A phenylalanine juts from a helix of our target, the bacterial polymerase nucleotidyl transferase domain-containing protein. Around it lies a hydrophobic patch, and farther along the site come a cluster of aspartates and a polar loop.

Here is the target: MLTSGEILTFLRNNKLTLKNKYFVTEIGLFGSFARDEQNENSDIDFLVIFEPDTPDLYSVEKELKEYLKNHFNREVDISAKKWINPVFKPLILKEAVYA

And here is our starting minibinder, 94 residues long: MSEEILERFREIYEFVKEKLRDYLSDYFISDDGVYIIIFFKKMKMIIQARKNGTFKLRLFGSPGDKENHLRMTFNEGEVESIKEFIEVAVEASQ

Folding the sequences together gives this model.
């Protein structure tokens, strides 16, 4: 079964691609994978910081989602840290694990 | 949809009813799962029990506010985590 360690290793090995092609400056996990509570049906919940002034961010996010989905062969959710309601940030950040 | 995920869904729904008191909350059934929709003062929360045995939580900001989105998935054994997000939303709406 896919583990958070395997996901983080992939992200770390591909940081240059993430930065240069997808404008990602920081990426990590939250949700069930970050808690090591995932099962075979769990989506991978990624927490992402994009470069400031990233043009067409919705398209970039969509392309990043497809890149990660294709590699891991399961559903993926991208949450941009900038867009998360501040009241929930403490909950998410306390469990987040960064590549 | 398994009995386990429906049992956990009922647990979440009862928790919502207890915590929200005067707020409007409802559930409905569709082809892709069972949903709870919660309208807080400045946000909307949707909790979906999915046919694959997971929960999806979606948070939306005020109408027209796309920048307050969150999407995350929980397994059926992670109901306490879902309740924690509900509690934070309740407190933020006070």
């Amino acid at each position: 079964m896919l583990t958070s360690g395997e996901i983080l290793t992939f992200l770390r090995n591909n940081k240059l691609t993430l930065k240069n092609k997808y404008f990602v400056t920081e990426i990590g996990l939250f949700g069930s994978f970050a808690r090591d509570e995932q099962n075979e049906n769990s989506d991978i919940d990624f927490l992402v910081i994009f470069e400031p002034d990233t043009p067409d961010l919705y398209s970039v996010e969509k392309e990043l989602k497809e890149y990660l989905k294709n590699h891991f062969n399961r559903e993926v959710d991208i949450s941009a840290k900038k867009w998360i309601n501040p009241v929930f940030k403490p909950l998410i950040l306390k469990e987040a694990v960064y590549a | 949809m398994s009995e386990e995920i429906l049992e956990r869904f009922r647990e979440i729904y009862e928790f919502v009813k207890e915590k929200l008191r005067d707020y409007l909350s409802d559930y409905f059934i569709s082809d892709d799962g069972v949903y709870i929709i919660i309208f807080f003062k400045k946000m909307k929360m949707i909790i979906q029990a999915r046919k694959n045995g997971t929960f999806k939580l979606r948070l939306f900001g005020s109408p027209g506010d796309k920048e307050n989105h969150l999407r995350m998935t929980f397994n059926e054994g992670e109901v306490e985590s879902i309740k924690e997000f509900i509690e934070v939303a309740v407190e933020a709406s006070q």

Every structure here is predicted, and every verdict on binding is computed from those structures, never measured. Each candidate makes replacements in the incumbent, the best binder so far.

We begin with N68->E + T73->Y + F85->S. Binder N68 pairs backbones with target W83, T73 hydrogen-bonds to target D43 and D45, and F85 rests on target F88, L91 and I92. The predicted effect is strongly negative, and no reliable pose emerges. Stripping a ring from the hydrophobic patch and crowding the aspartates could both contribute.

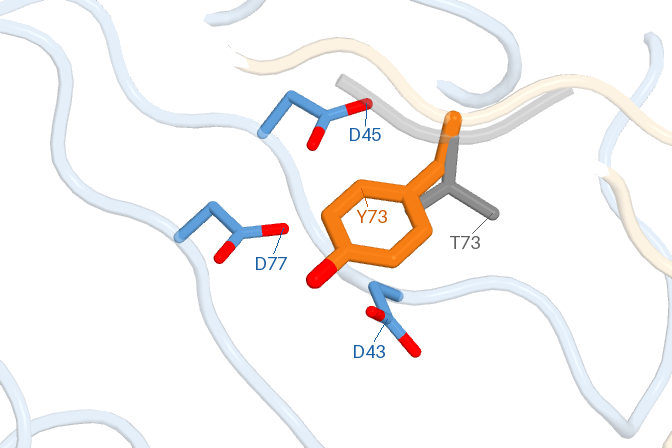
T73->Y is overlaid on the earlier pose near target D43, D45 and D77, with the old side chain gray, the new orange and target residues blue. In every panel, a dashed line is a polar contact in that particular model; some don't hold up in repeat predictions, and the text doesn't count them.

Next is T54->P + E67->A, where the threonine touches target N41 and the glutamate target W83. By the model, this candidate is far less likely to bind. It has no convincing placement, perhaps because proline disrupts the strand.

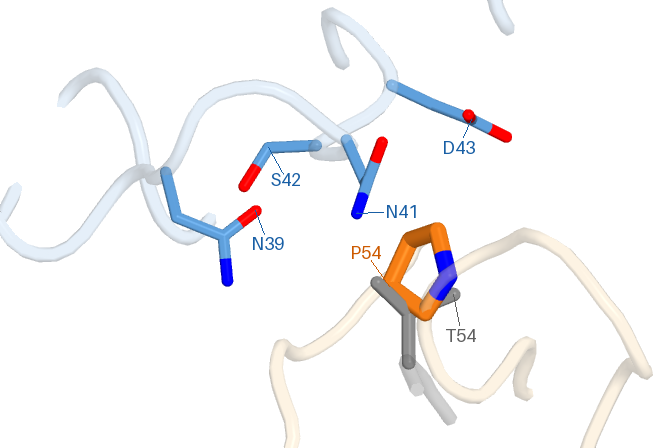
T54->P appears beside target N39, N41, S42 and D43.

Now take L59->F + K66->E + V88->F. Binder L59 contacts target F88, K66 grazes target Y58, and V88 sits against target V87, F88 and L91. The result is inferior by the score. The ring at 59 reaches target F88 and L91, the ring at 88 meets target P90 and L91, and binder F85 loses target F88. The extra bulk probably crowds the patch.

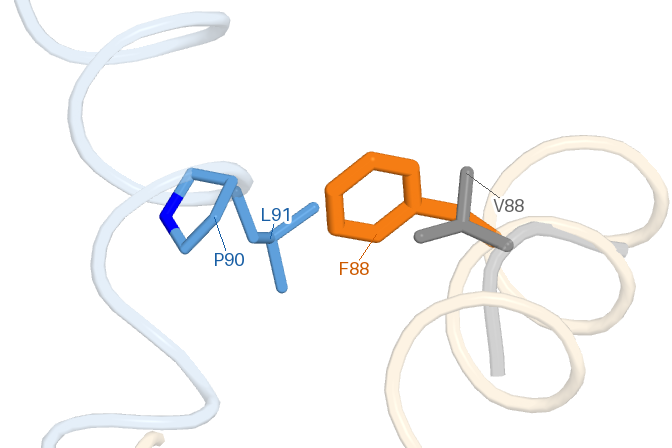
V88->F is shown by target P90 and L91, with the old binder overlaid on the new pose.

What about S81->E + F85->Y? The serine brushes target R35, and the phenylalanine covers the hydrophobic patch. The predicted effect is positive, and both replacements enter the incumbent. Binder Y85 keeps the same partners, while E81 lies against target R35, despite the like charge of target E37 nearby. Better coverage of that arginine may help, though neither replacement is tested alone.

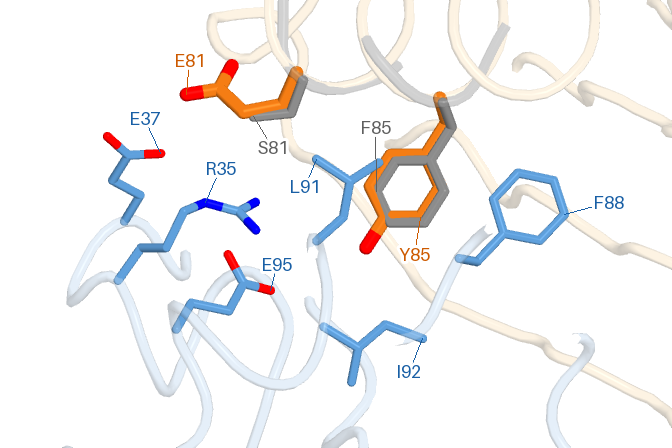
S81->E + F85->Y is drawn with target R35, E37, F88, L91 and I92.

In N68->P + V88->A, the asparagine by now only skims target W83, I84 and N85, while the valine contacts target V87, F88 and L91. The model finds this candidate less likely to bind. Proline makes no lasting contact, and alanine retains only target F88, so lost hydrophobic packing is a plausible cause.

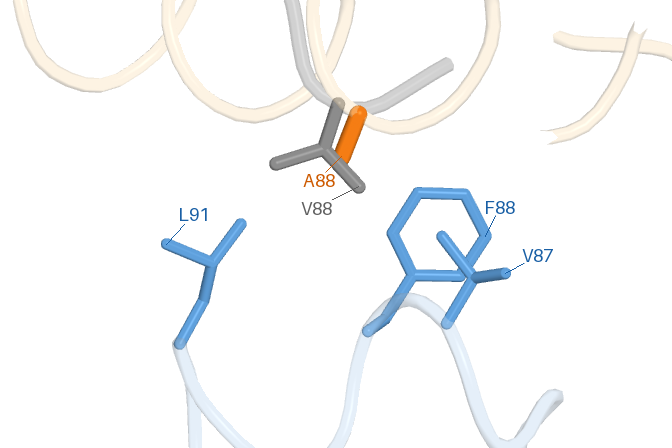
V88->A faces target V87, F88 and L91.

F74->P + E81->D changes two neighbors of target R35: the ring grazes it and the glutamate leans on it. This pair is far inferior by the score. No trustworthy pose remains, and proline in a strand is again a suspect.

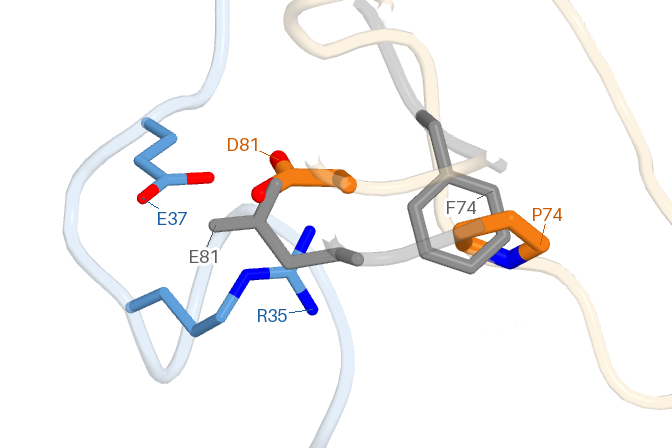
F74->P + E81->D is seen with target R35 and E37.

Consider K56->D + E81->D. The lysine forms salt bridges with target D43 and D77, and the glutamate rests on target R35. Binding is far less likely, by the model, and the placement becomes uncertain. An acid facing the aspartates presumably turns attraction into repulsion, although shortening residue 81 may also cost something.

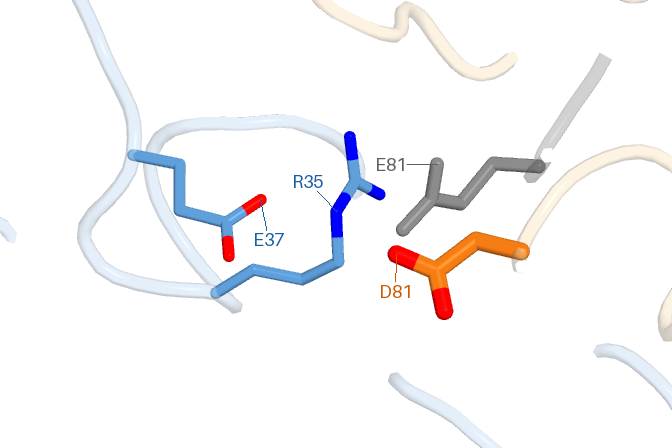
E81->D is pictured near target R35 and E37.

With M72->A + V88->A, we trim a methionine touching target F30 and the valine on the hydrophobic patch. The predicted effect is negative. Binder A72 scarcely reaches target F30 and D45, and A88 again holds only target F88. Both candidates with this alanine at 88 fall behind, which suggests that the valine matters.

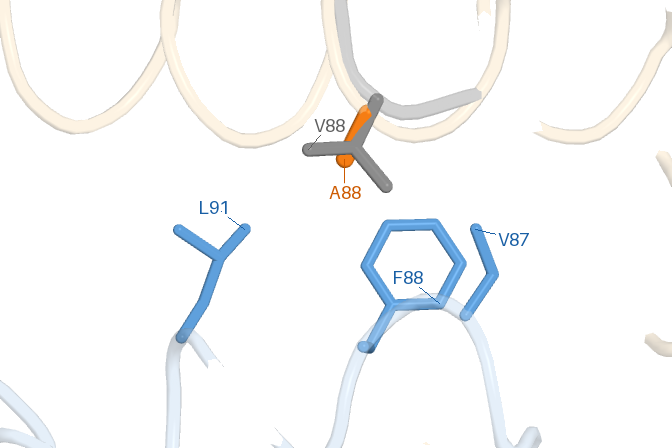
V88->A is displayed against target V87, F88 and L91.

Then comes N75->T + G77->R, in a binder loop. The asparagine hydrogen-bonds to the backbone of target E37, and the glycine has no regular partner. This candidate is superior by the score and becomes the incumbent. Binder R77 takes over that backbone bond, T75 meets target Q38 and N39, and binder T73 and E78 gain hydrogen bonds to target S32. The richer polar network probably explains the gain.

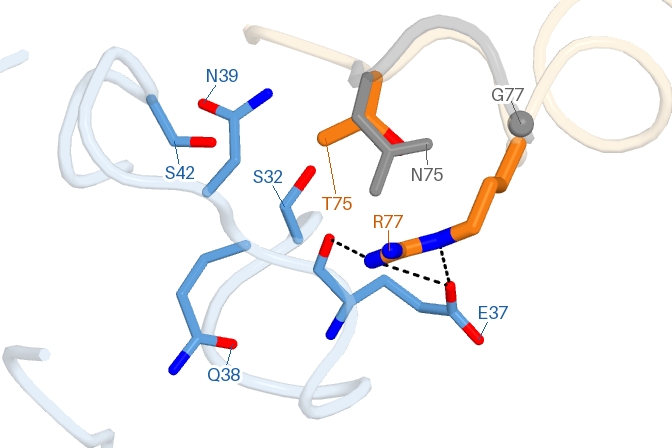
N75->T + G77->R appears with target S32, E37, Q38 and N39.

M72->A + F74->Y replaces the methionine on target F30 and a ring lightly touching target S32 and R35. By the model, it is less likely to bind. The binder shifts: Y74 lands on target D77, A72 has no stable contact, and L70 loses target F30 and I92. The methionine may help hold this strand in place.

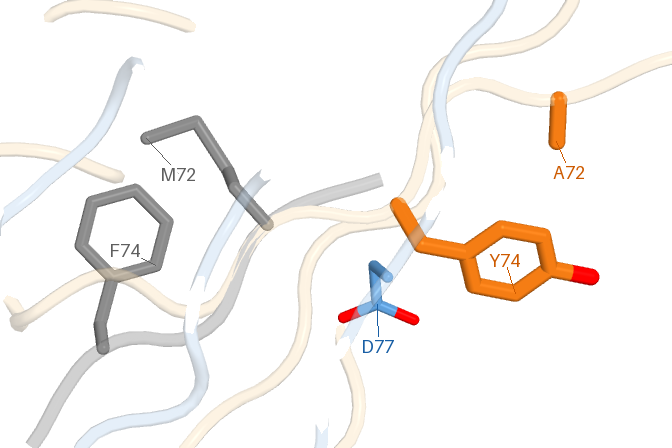
M72->A + F74->Y is shown near target D77, with the old binder superposed on the new pose.

In M45->I + G61->N, neither original residue consistently touches the target. The predicted effect is about neutral, so the incumbent stays. Binder I45 brushes target F88 and N61 hydrogen-bonds to the backbone of target W83, but these contacts bring no evident benefit.

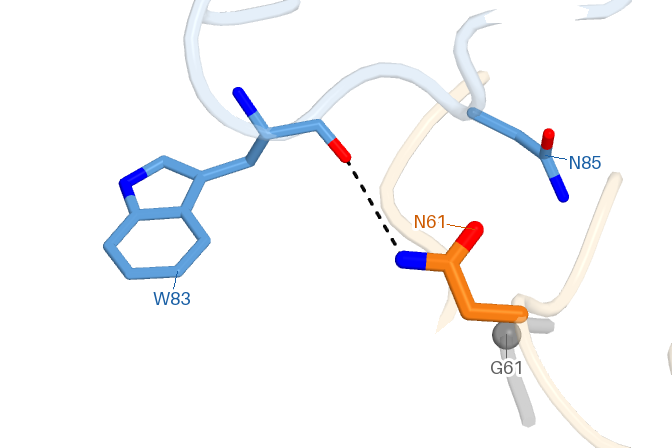
G61->N sits beside target W83 and N85.

Now try T54->Y + L70->V + M72->I. The threonine touches target N41, the leucine target F30, I84 and I92, and the methionine target F30. This candidate is roughly level by the score and is not kept. Binder Y54 hydrogen-bonds to target D43, V70 contacts target F30, S79, W83 and I84, and I72 retains target F30. However, binder R50 and T73 lose their bonds to target D43, so gains and losses may cancel.

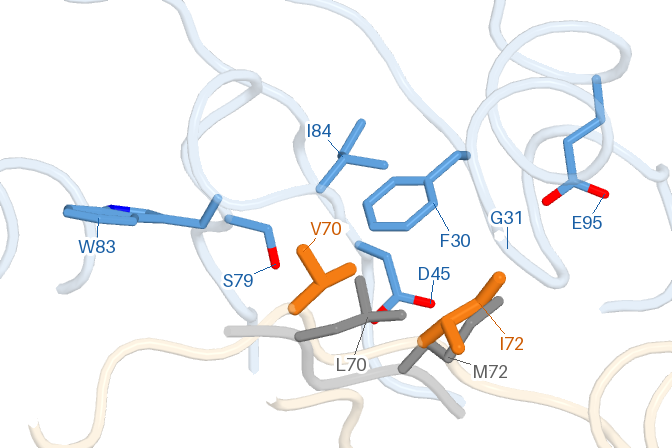
L70->V + M72->I is drawn among target F30, S79, W83 and I84.

K56->Y + H69->V + T75->Y alters the lysine bridging target D43 and D77, a histidine skimming target W83, I84 and N85, and the threonine on target Q38 and N39. The predicted effect is sharply negative, with no dependable pose. Losing the lysine's charge is a likely contributor, as with aspartate there.

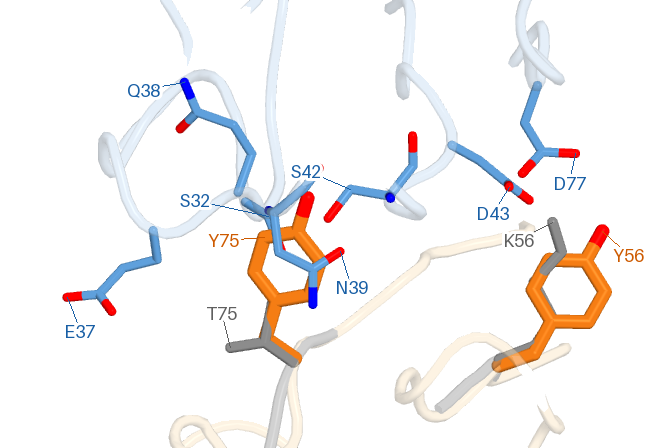
K56->Y + T75->Y is overlaid on the earlier pose by target Q38, N39, D43 and D77.

Take F74->R + R77->F. The ring grazes target S32 and R35, and the arginine bonds to the backbone of target E37. The model rates this candidate much less likely to bind. Binder R74 forms a salt bridge with target E95 but approaches positive target R35, while F77 finds no steady partner. The binder moves and loses contacts with target N41, perhaps through repulsion and a released loop.

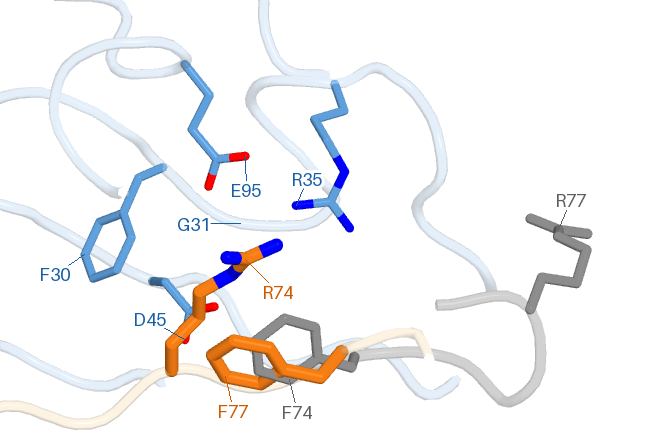
F74->R + R77->F appears with target F30, G31, R35 and E95, the old binder overlaid on the new pose.

In E76->K + Y85->L, the glutamate just reaches target N39, and the tyrosine covers target F88, L91 and I92. By the score, the result is far inferior. The binder cannot be placed with confidence; as with serine at 85, the missing ring may be responsible.

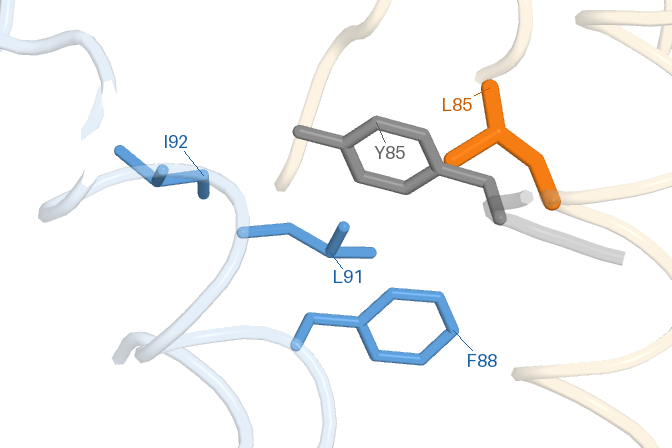
Y85->L is set against target F88, L91 and I92.

Next, L70->V + F74->Y + E81->I. The leucine contacts target F30, I84 and I92, the phenylalanine brushes target S32 and R35, and the glutamate lies on target R35. This candidate is more likely to bind, by the model, and all three replacements are kept. Binder V70 meets target F30, S79, W83 and I84, and I81 stays on target R35. Binder Y74 settles against target G31 and R35 and hydrogen-bonds to target E95. That bond may help, but the same tyrosine lost when paired with alanine at 72, so context seems to matter.

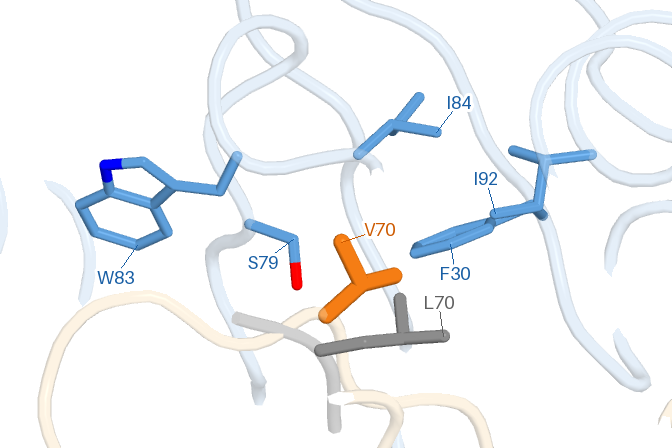
L70->V is seen among target F30, S79, W83, I84 and I92.

G61->N + M72->A changes a glycine grazing target N85 and the methionine now on target F30 and G31. The predicted effect is negligible, and the incumbent stands. Binder N61 again bonds to the backbone of target W83, and A72 still reaches target F30. Either the methionine matters less in this setting or the asparagine compensates.

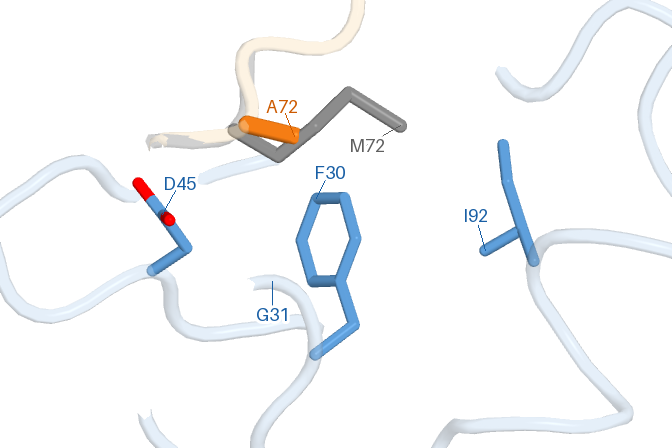
M72->A is pictured with target F30, G31, D45 and I92.

The best design overall therefore carries L70->V + F74->Y + N75->T + G77->R + S81->I + F85->Y, and it is far superior to the start by the score.

Its sequence is: MSEEILERFREIYEFVKEKLRDYLSDYFISDDGVYIIIFFKKMKMIIQARKNGTFKLRLFGSPGDKENHVRMTYTEREVEIIKEYIEVAVEASQ

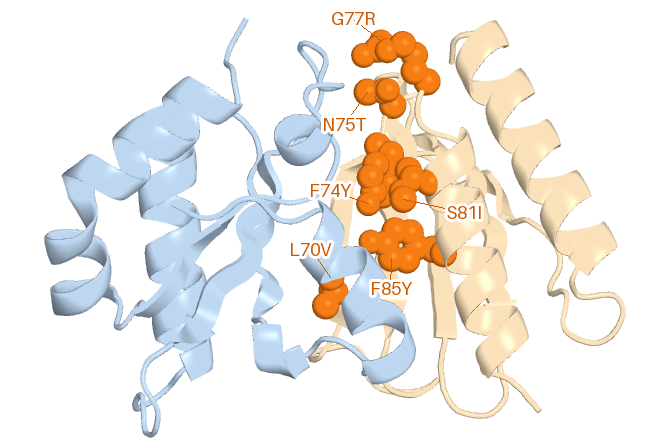
The whole final complex shows the target in pale blue, the binder in pale orange and side chains changed from the start as orange spheres.

So what does this target want? Over its F88, L91 and I92, the predictions favor an aromatic residue at binder position 85, with a medium-sized valine at 88. Opposite its aspartates, they favor positive side chains, with binder K56 joined by R50 and R71, and hydrogen bonds from T73. Target F30 takes hydrophobic partners at binder 70 and 72, with some freedom in size. Around target R35, E95 and the polar loop, the preferred binder combination is tyrosine at 74, threonine at 75, arginine at 77 and isoleucine at 81.

Since replacements always come in groups, the warnings are inferences too. The predictions disfavor proline in the binder's contacting strands, loss of the charge at 56 or the ring at 85, and either shrinking or enlarging the valine at 88.